The target, a DUF2218 domain-containing protein from Microvirga: MAALRSEASVGTLVPDRYLAQLCQHLSREVTATYSGREGRAEFGFGQCKLQTGRRALMLVVEAEDENSLARVQHIVSSYLKRSMWREKPTINWIRKSD

The starting antibody Fv: VH: EVQLLESGGGLVQPGGSLRLSCAASGFTIRSSEMSWVRQAPGKGLEWVSSIMIRFRLIYYADSVKGRFTISRDNSKNTLYLQMNSLRAEDTAVYYCARMVVNRFGTPDADDVWGQGTTVTVSS VL: QAVLTQPASLSASPGASASLTCTLRSGISVVNRSVYWYQQKPGSPPQYLLRYNSDSVKQQGSGVPSRFSGSKDASANAGILLISGLQSEDEADYYCMIGHGSGGVFGGGTKLTVL

A model of the two together, with the target as the first chain:
């Protein structure tokens, strides 16, 4: 399946906590699971994969068209900003080519 | 059966207000992205507003920002459009819709549209 | 400046094919962008027909005959609705639409006449 992809790396000292919170919050609306240092959410029109680094939460979003990709990015960003409100993160999505 | 029914249209003077209602049956609007689309007499379709409350996603067309407010009442399964400071150019049939393009979490469902309610803004 | 441009009218004979175009303005590429198509008959709300991004990423609306199909002309930056085997009931207004933020934007519509 051809997919458009964007990535973001969001700095934090507690990436494991935010990965779990994001997946827990999203699971109320979509299929979302996490285990250890990885997480995944399925939106139907796209998906988000999450992975913790040493001091970062790493995000990969994928979708089949431009509008769907933008919507996944917006939803994930909105949840992260609310969860990380004290840190006031700037989330910069970088488009990736295959 | 999945249905949407708009009401609340009518004749109003410029500067006046109206509140449109859209009653939904056969599905829950709380979990859906809902939209208002209008069509002026003899003209094309114009997207007015959309709401997905759970993710705080609200969209307004530039032509209505600051004047129109989309909302819902989950206990009545009803979508609203509060229209203030109405202008002649707001004269249109207003449709309530659950559209495929904005579907979240249900990728295989079809569009659902109401029959529309007519708003006429005239002196 | 219009985001989507459609010809105002098109005529075709019963049994023939009609090709309806939807051109995106400069700065918005049709590549990797789903184009949605709607049919509207007088006095009725619009009805969703289909969306097309590519042959592997497309969706036909429920109950929409297979003689309705989507395609693209990337060199013209356009989406295309093809209606084959035209029937008198296909006489209607046709709108293209693309997603735009949390909402969408419609083209101006094409009135298809079947003569």
């Amino acid at each position: 399946m051809a997919a458009l992809r964007s990535e973001a790396s969001v700095g934090t000292l507690v990436p494991d906590r935010y990965l779990a919170q994001l997946c827990q919050h999203l699971s109320r609306e979509v299929t979302a699971t996490y285990s250890g240092r990885e997480g995944r959410a399925e939106f139907g029109f796209g998906q988000c994969k999450l992975q913790t680094g040493r001091r970062a939460l790493m995000l990969v979003v994928e979708a089949e068209d431009e509008n769907s990709l933008a919507r996944v990015q917006h939803i994930v960003s909105s949840y992260l900003k609310r969860s990380m409100w004290r840190e006031k993160p700037t989330i910069n999505w970088i488009r990736k080519s295959d | 059966e999945v249905q949407l029914l708009e009401s609340g249209g009518g004749l109003v003077q410029p500067g006046g207000s109206l509140r449109l209602s859209c009653a939904a049956s056969g599905f829950t609007i709380r979990s859906s992205e809902m939209s208002w689309v209008r069509q002026a007499p003899g003209k094309g379709l114009e997207w007015v507003s959309s709401i997905m409350i759970r993710f705080r996603l609200i969209y307004y067309a530039d032509s209505v920002k600051g004047r129109f407010t989309i909302s819902r009442d989950n206990s009545k399964n009803t979508l609203y459009l509060q229209m203030n400071s109405l202008r002649a150019e707001d004269t249109a049939v207003y449709y309530c819709a659950r559209m495929v393009v904005n579907r979240f979490g249900t990728p295989d469902a079809d569009d659902v549209w109401g029959q529309g309610t007519t708003v006429t803004v005239s002196s | 400046q219009a985001v989507l441009t459609q010809p105002a009218s098109l005529s075709a004979s019963p049994g023939a094919s009609a090709s309806l175009t939807c051109t995106l303005r400069s700065g918005i590429s049709v590549v990797n962008r789903s184009v949605y198509w709607y049919q509207q008959k007088p006095g009725s709300p619009p009805q969703y027909l289909l969306r097309y991004n590519s042959d592997s990423v497309k969706q036909q609306g429920s109950g929409v005959p297979s003689r309705f199909s989507g395609s693209k002309d990337a060199s013209a930056n356009a989406g295309i609705l093809l209606i084959s085997g035209l029937q008198s009931e296909d006489e209607a207004d046709y709108y293209c639409m693309i997603g735009h933020g949390s909402g969408g934007v419609f083209g101006g519509g094409t009135k298809l006449t079947v003569l």

The site spanned helices, loops and strands. The heavy chain met target Glu29, Phe43, Phe45 and the helical residues Arg71, His74 and Ile75, while the light chain lay against target Leu4 and Glu64 to Glu66. Numbering runs sequentially along each chain, not by an antibody scheme. All structures, and every verdict on whether binding rose, fell or held, were computed rather than measured. Each variant was built on the baseline, the best design up to that point.

## Variant 1

Heavy-chain E33H + light-chain R51K replaced a CDR-H1 glutamate salt-bridged to target Arg71 and a framework arginine grazing target Asp65. Predicted affinity decreased sharply, and both were discarded. No reliable pose emerged. Losing the charge pair was a plausible cause, though neither mutation was tested alone.

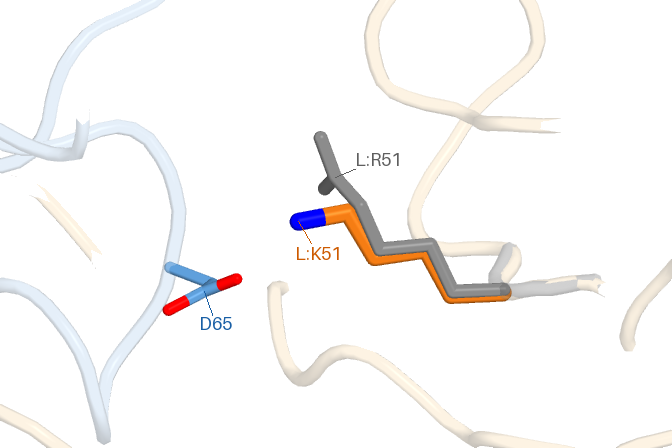
Light-chain R51K overlaid on the baseline pose near target Asp65, with the old side chain gray, the new orange and the target blue. These views use one predicted model apiece and draw its polar contacts as dashes; the text follows the consensus of the predictions, so the two can differ.

## Variant 2

Heavy-chain L57H + R103W changed a CDR-H2 leucine resting on target His74 and a CDR-H3 arginine brushing target Phe45. The pair decreased predicted affinity and was dropped. The histidine met target His74 and Ile75, and heavy-chain Arg30 gained a salt bridge to target Glu29, so the contacts left the decrease unexplained.

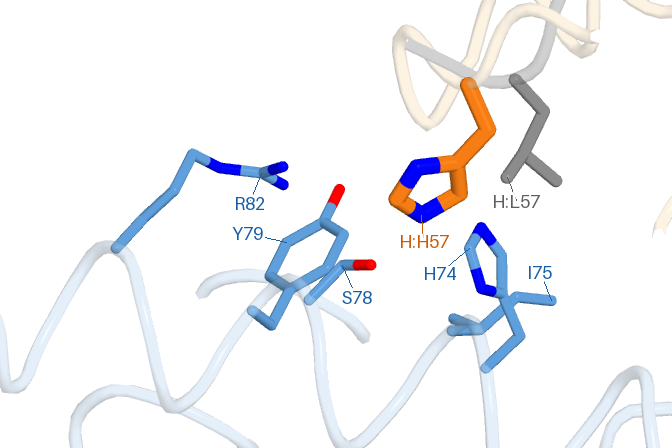
Heavy-chain L57H with target His74, Ile75 and Tyr79.

## Variant 3

Light-chain R33L altered a CDR-L1 arginine lying against target Glu66. A large decrease in predicted affinity ruled it out. Leucine kept that contact, but a purely nonpolar side chain probably made a poor neighbor for the acid.

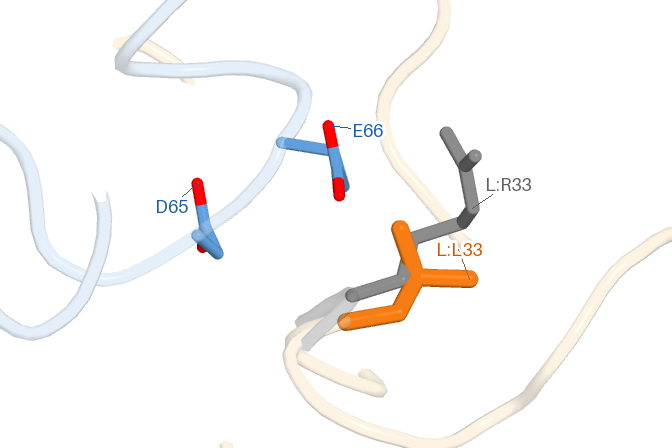
Light-chain R33L beside target Asp65 and Glu66.

## Variant 4

Heavy-chain A109G + light-chain S102G trimmed a CDR-H3 alanine with no persistent target contact and a CDR-L3 serine skimming target Arg71. Predicted affinity was essentially unchanged, and the baseline stood. Neither glycine engaged the target, suggesting the old side chains had contributed little.

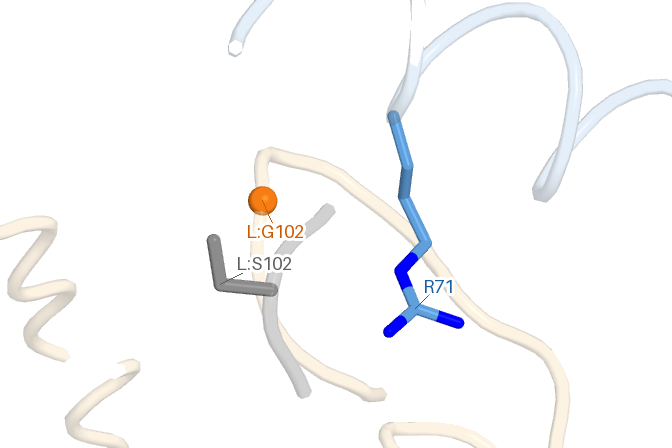
Light-chain S102G near target Arg71.

## Variant 5

Heavy-chain E33Q + light-chain G101S changed the salt-bridge partner of target Arg71 and a CDR-L3 glycine lightly touching target Asn67 and Arg71. Predicted affinity decreased steeply, and neither was kept. The complex could not be modelled confidently. Glutamine has glutamate's shape without its charge, hinting that charge mattered, although the serine may have contributed.

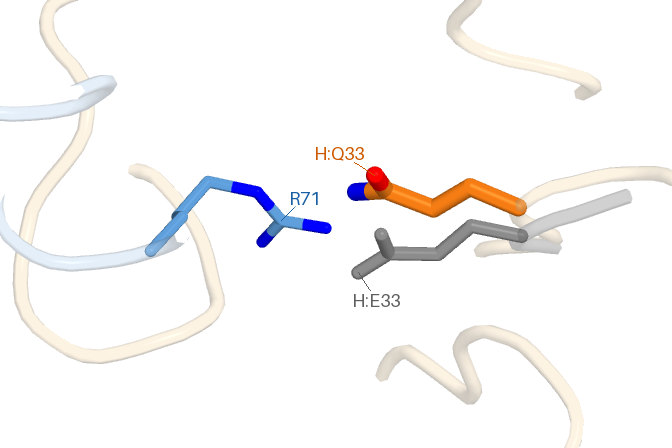
Heavy-chain E33Q overlaid on the baseline pose beside target Arg71.

## Variant 6

Heavy-chain F55Y + light-chain H100Y replaced a CDR-H2 phenylalanine packed against target Glu29 and Ile75 and a CDR-L3 histidine grazing target Asn67. With predicted affinity decreased, both were set aside. Heavy-chain Tyr55 lay against target Ile75 and Tyr79, while the light-chain contact stayed marginal. The hydroxyl added to the phenylalanine may have suited its largely nonpolar surroundings poorly.

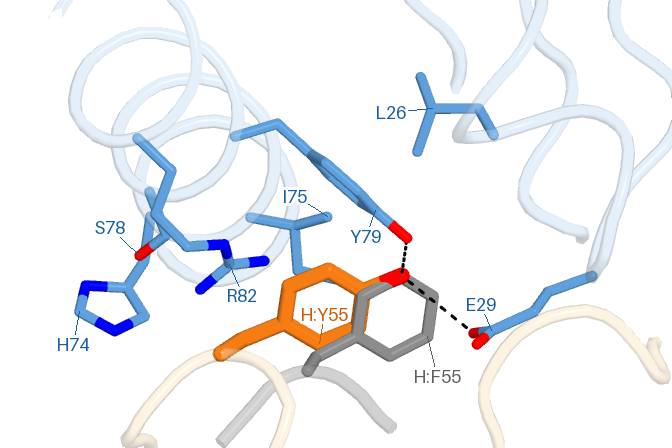
Heavy-chain F55Y among target Leu26, Glu29, Ile75 and Tyr79.

## Variant 7

Heavy-chain F55Y + light-chain R51I changed the same phenylalanine along with the framework arginine bordering target Asp65. Predicted affinity decreased greatly, and the baseline remained. No dependable pose was found. Both variants altering light-chain Arg51 ended this way, so it may have mattered more than its faint contact implied.

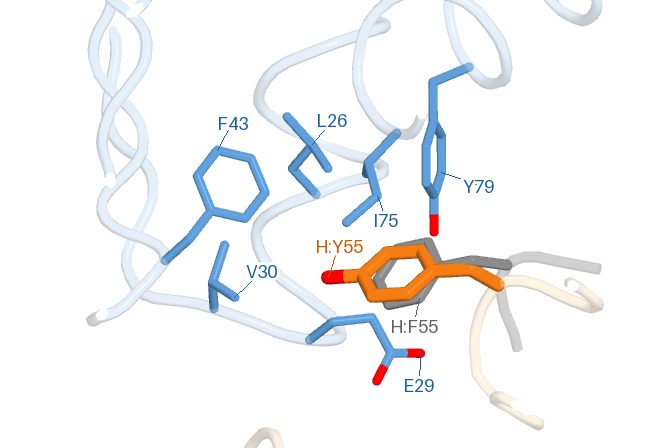
Heavy-chain F55Y overlaid on the baseline pose among target Glu29, Val30, Phe43 and Ile75.

## Variant 8

Heavy-chain R54N + light-chain G99P exchanged a CDR-H2 arginine salt-bridged to target Glu29 and a CDR-L3 glycine just reaching target Asn67. The result was a large decrease in predicted affinity, and neither was retained. The pose was uncertain; a lost charge pair or a loop strained by proline could have been responsible.

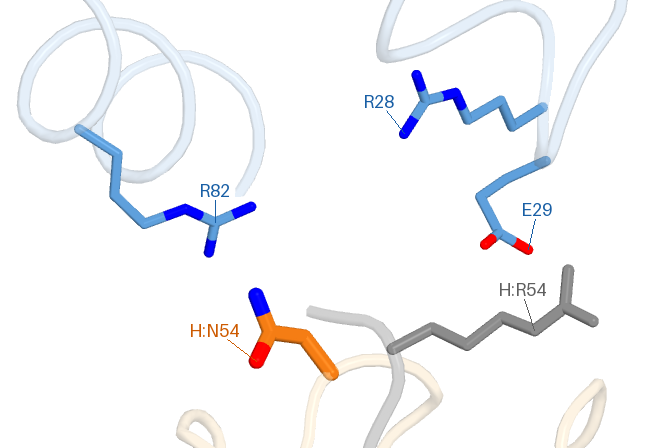
Heavy-chain R54N overlaid on the baseline pose near target Arg28, Glu29 and Arg82.

## Variant 9

Heavy-chain E33T + light-chain S102N changed two neighbors of target Arg71, the salt-bridging glutamate and the lightly touching serine. Predicted affinity decreased, so both were dropped. Threonine only grazed that arginine, while asparagine packed against and hydrogen-bonded to target His74. The missing salt bridge probably outweighed the gains here and elsewhere.

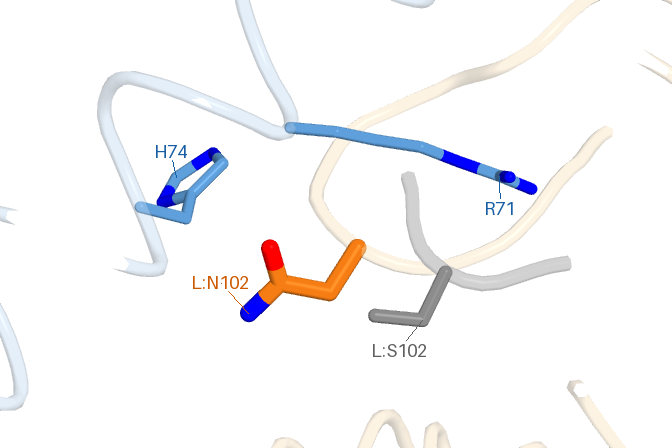
Light-chain S102N with target Arg71 and His74.

## Variant 10

Light-chain S102L changed only that serine at the edge of target Arg71. Predicted affinity increased, and this became the baseline. Leucine settled against target His74, probably burying surface that serine could not reach, although light-chain Asn53 lost its hydrogen bond to the backbone of target Glu64.

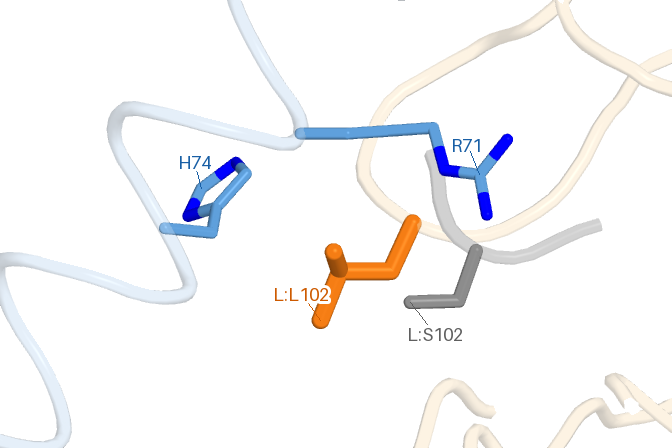
Light-chain S102L with target Arg71 and His74.

## Variant 11

Heavy-chain F104R + light-chain G101N replaced a CDR-H3 phenylalanine resting on target Phe45 and a glycine brushing target Asn67. Together they increased predicted affinity and were carried forward. The arginine salt-bridged to target Glu42, hydrogen-bonded to the backbone of target Gly44 and leaned on target Glu64. Heavy-chain Met52 and Phe55 now covered target Phe45. The asparagine made no lasting contact, so arginine's fit to this acidic patch seemed the likelier cause, though it was not isolated.

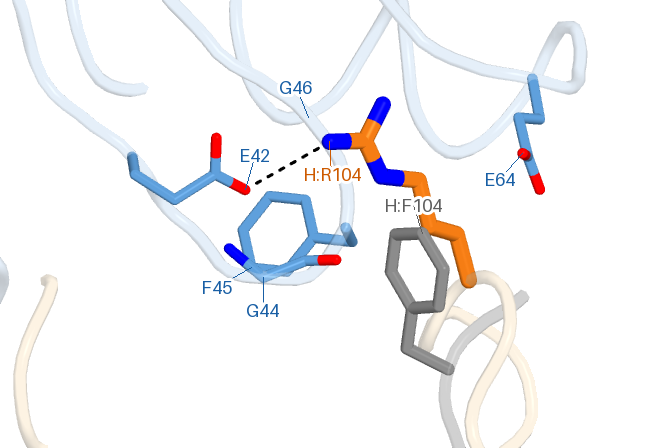
Heavy-chain F104R among target Glu42, Gly44, Phe45 and Glu64.

## Variant 12

Heavy-chain R56W + light-chain N32K altered a CDR-H2 arginine near the like-charged target Arg82 and a CDR-L1 asparagine that touched target Leu4 and Glu66, sharing a backbone hydrogen bond with the latter. Predicted affinity decreased, and the pair was discarded. Tryptophan scarcely reached target Arg82. Lysine preserved the asparagine's contacts but approached target Arg95, perhaps trading one repulsion for another.

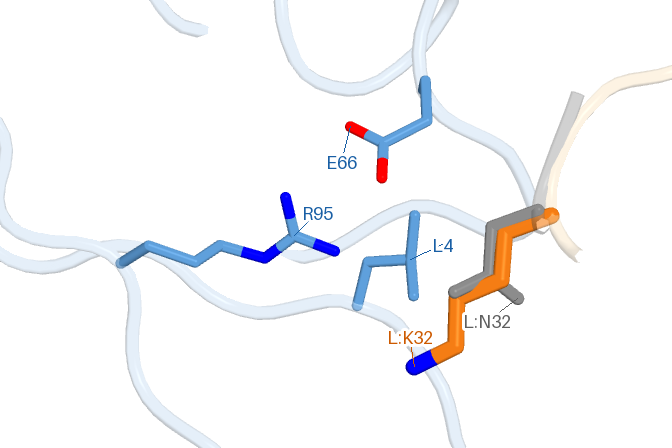
Light-chain N32K with target Leu4, Glu66 and Arg95.

## Variant 13

Heavy-chain M52E replaced a CDR-H2 methionine packed against target Phe45 and Arg71. Predicted affinity held about level, and methionine stayed. Glutamate only skimmed target Arg71, forming no salt bridge. New packing by heavy-chain Arg56 and Leu57 may have offset the lost contacts.

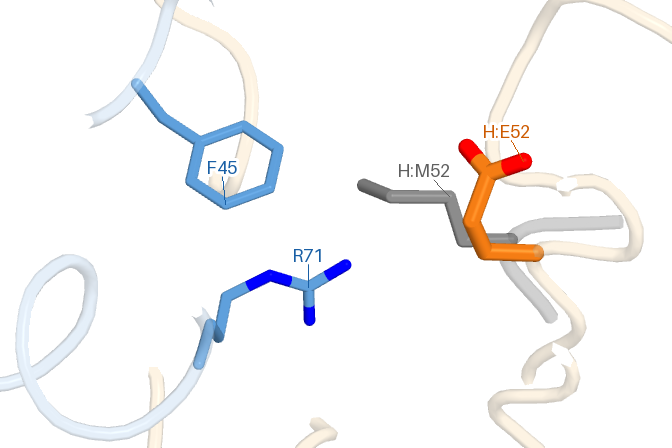
Heavy-chain M52E near target Phe45 and Arg71.

## Variant 14

Heavy-chain R54Y changed an arginine that now lay against target Glu29 and hydrogen-bonded to its backbone. Predicted affinity decreased sharply, and arginine was kept. Tyrosine contacted target Glu29 and Val30, but the pose shifted: heavy-chain Arg30 lost its salt bridge to target Glu29, and heavy-chain Met52 and Phe55 left target Phe45. The original arginine probably helped hold the loop in place.

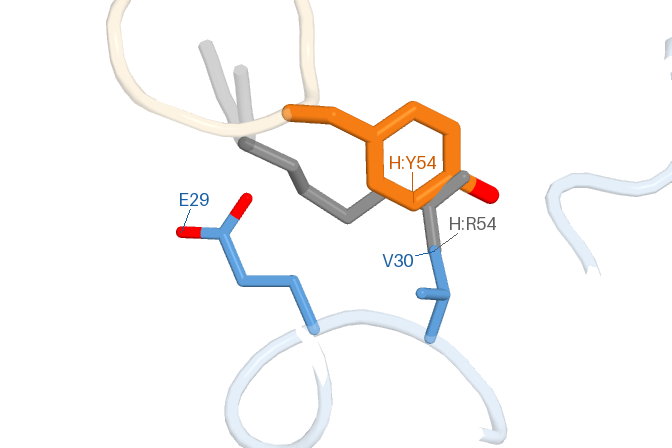
Heavy-chain R54Y beside target Glu29 and Val30.

## Variant 15

Heavy-chain N102P + light-chain R33Y replaced a CDR-H3 asparagine loosely touching target Phe45, Asn67, Ser68 and Arg71, and the arginine against target Glu66. An increase in predicted affinity made this the baseline. Proline formed a backbone hydrogen bond with target Phe45, perhaps also stiffening the loop. Tyrosine stayed against target Glu66, which gained a hydrogen bond from light-chain Asn32. Unlike the leucine tried earlier, tyrosine shares arginine's flat surface and polar tip, which may suit this position. Neither mutation could be credited alone.

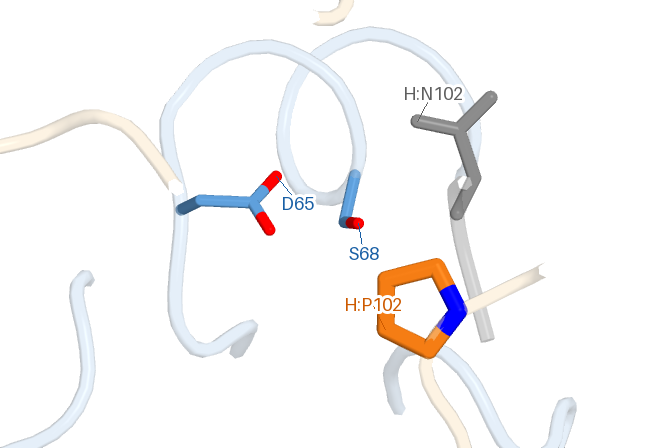
Heavy-chain N102P near target Asp65 and Ser68, with the previous binder overlaid on the new pose.

## The resulting design

The best design combined heavy-chain N102P + F104R with light-chain R33Y + G101N + S102L, and its predicted affinity was far above that of the starting antibody.

Its sequence: VH: EVQLLESGGGLVQPGGSLRLSCAASGFTIRSSEMSWVRQAPGKGLEWVSSIMIRFRLIYYADSVKGRFTISRDNSKNTLYLQMNSLRAEDTAVYYCARMVVPRRGTPDADDVWGQGTTVTVSS VL: QAVLTQPASLSASPGASASLTCTLRSGISVVNYSVYWYQQKPGSPPQYLLRYNSDSVKQQGSGVPSRFSGSKDASANAGILLISGLQSEDEADYYCMIGHNLGGVFGGGTKLTVL

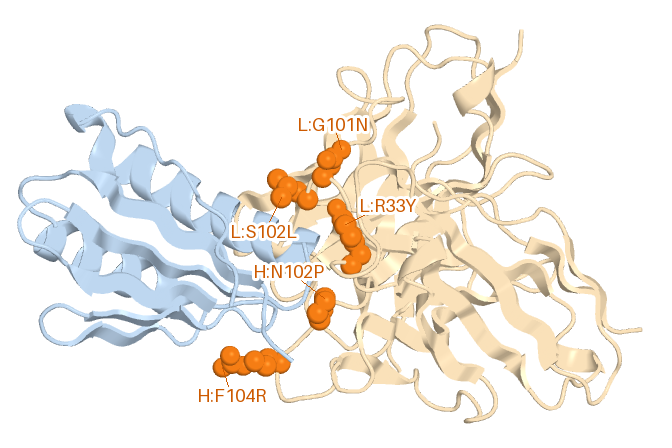
The final complex, with the target pale blue, the binder pale orange and the mutated side chains as orange spheres.

In the heavy chain, the predictions favored complementary charges around a nonpolar center: Glu33 facing target Arg71, Arg30 and Arg54 at target Glu29, and Arg104 at target Glu42. Heavy-chain Phe55 covered target Val30, Phe43, Phe45 and Ile75, with heavy-chain Leu57 on the nearby helix and heavy-chain Pro102 bonding to the target backbone. In the light chain, they favored a hydrophobic Leu102 against target His74, the only gain traced to a single mutation, and a neutral Asn32 plus a large, polar-tipped residue 33 beside target Glu66.

The predictions argued most directly against leucine at light-chain 33 and tyrosine at heavy-chain 54. Less certainly, because the mutations came in pairs, they disfavored neutralizing heavy-chain Glu33, making heavy-chain Phe55 or Leu57 more polar, replacing light-chain Arg51, and placing positive charge near target Arg95.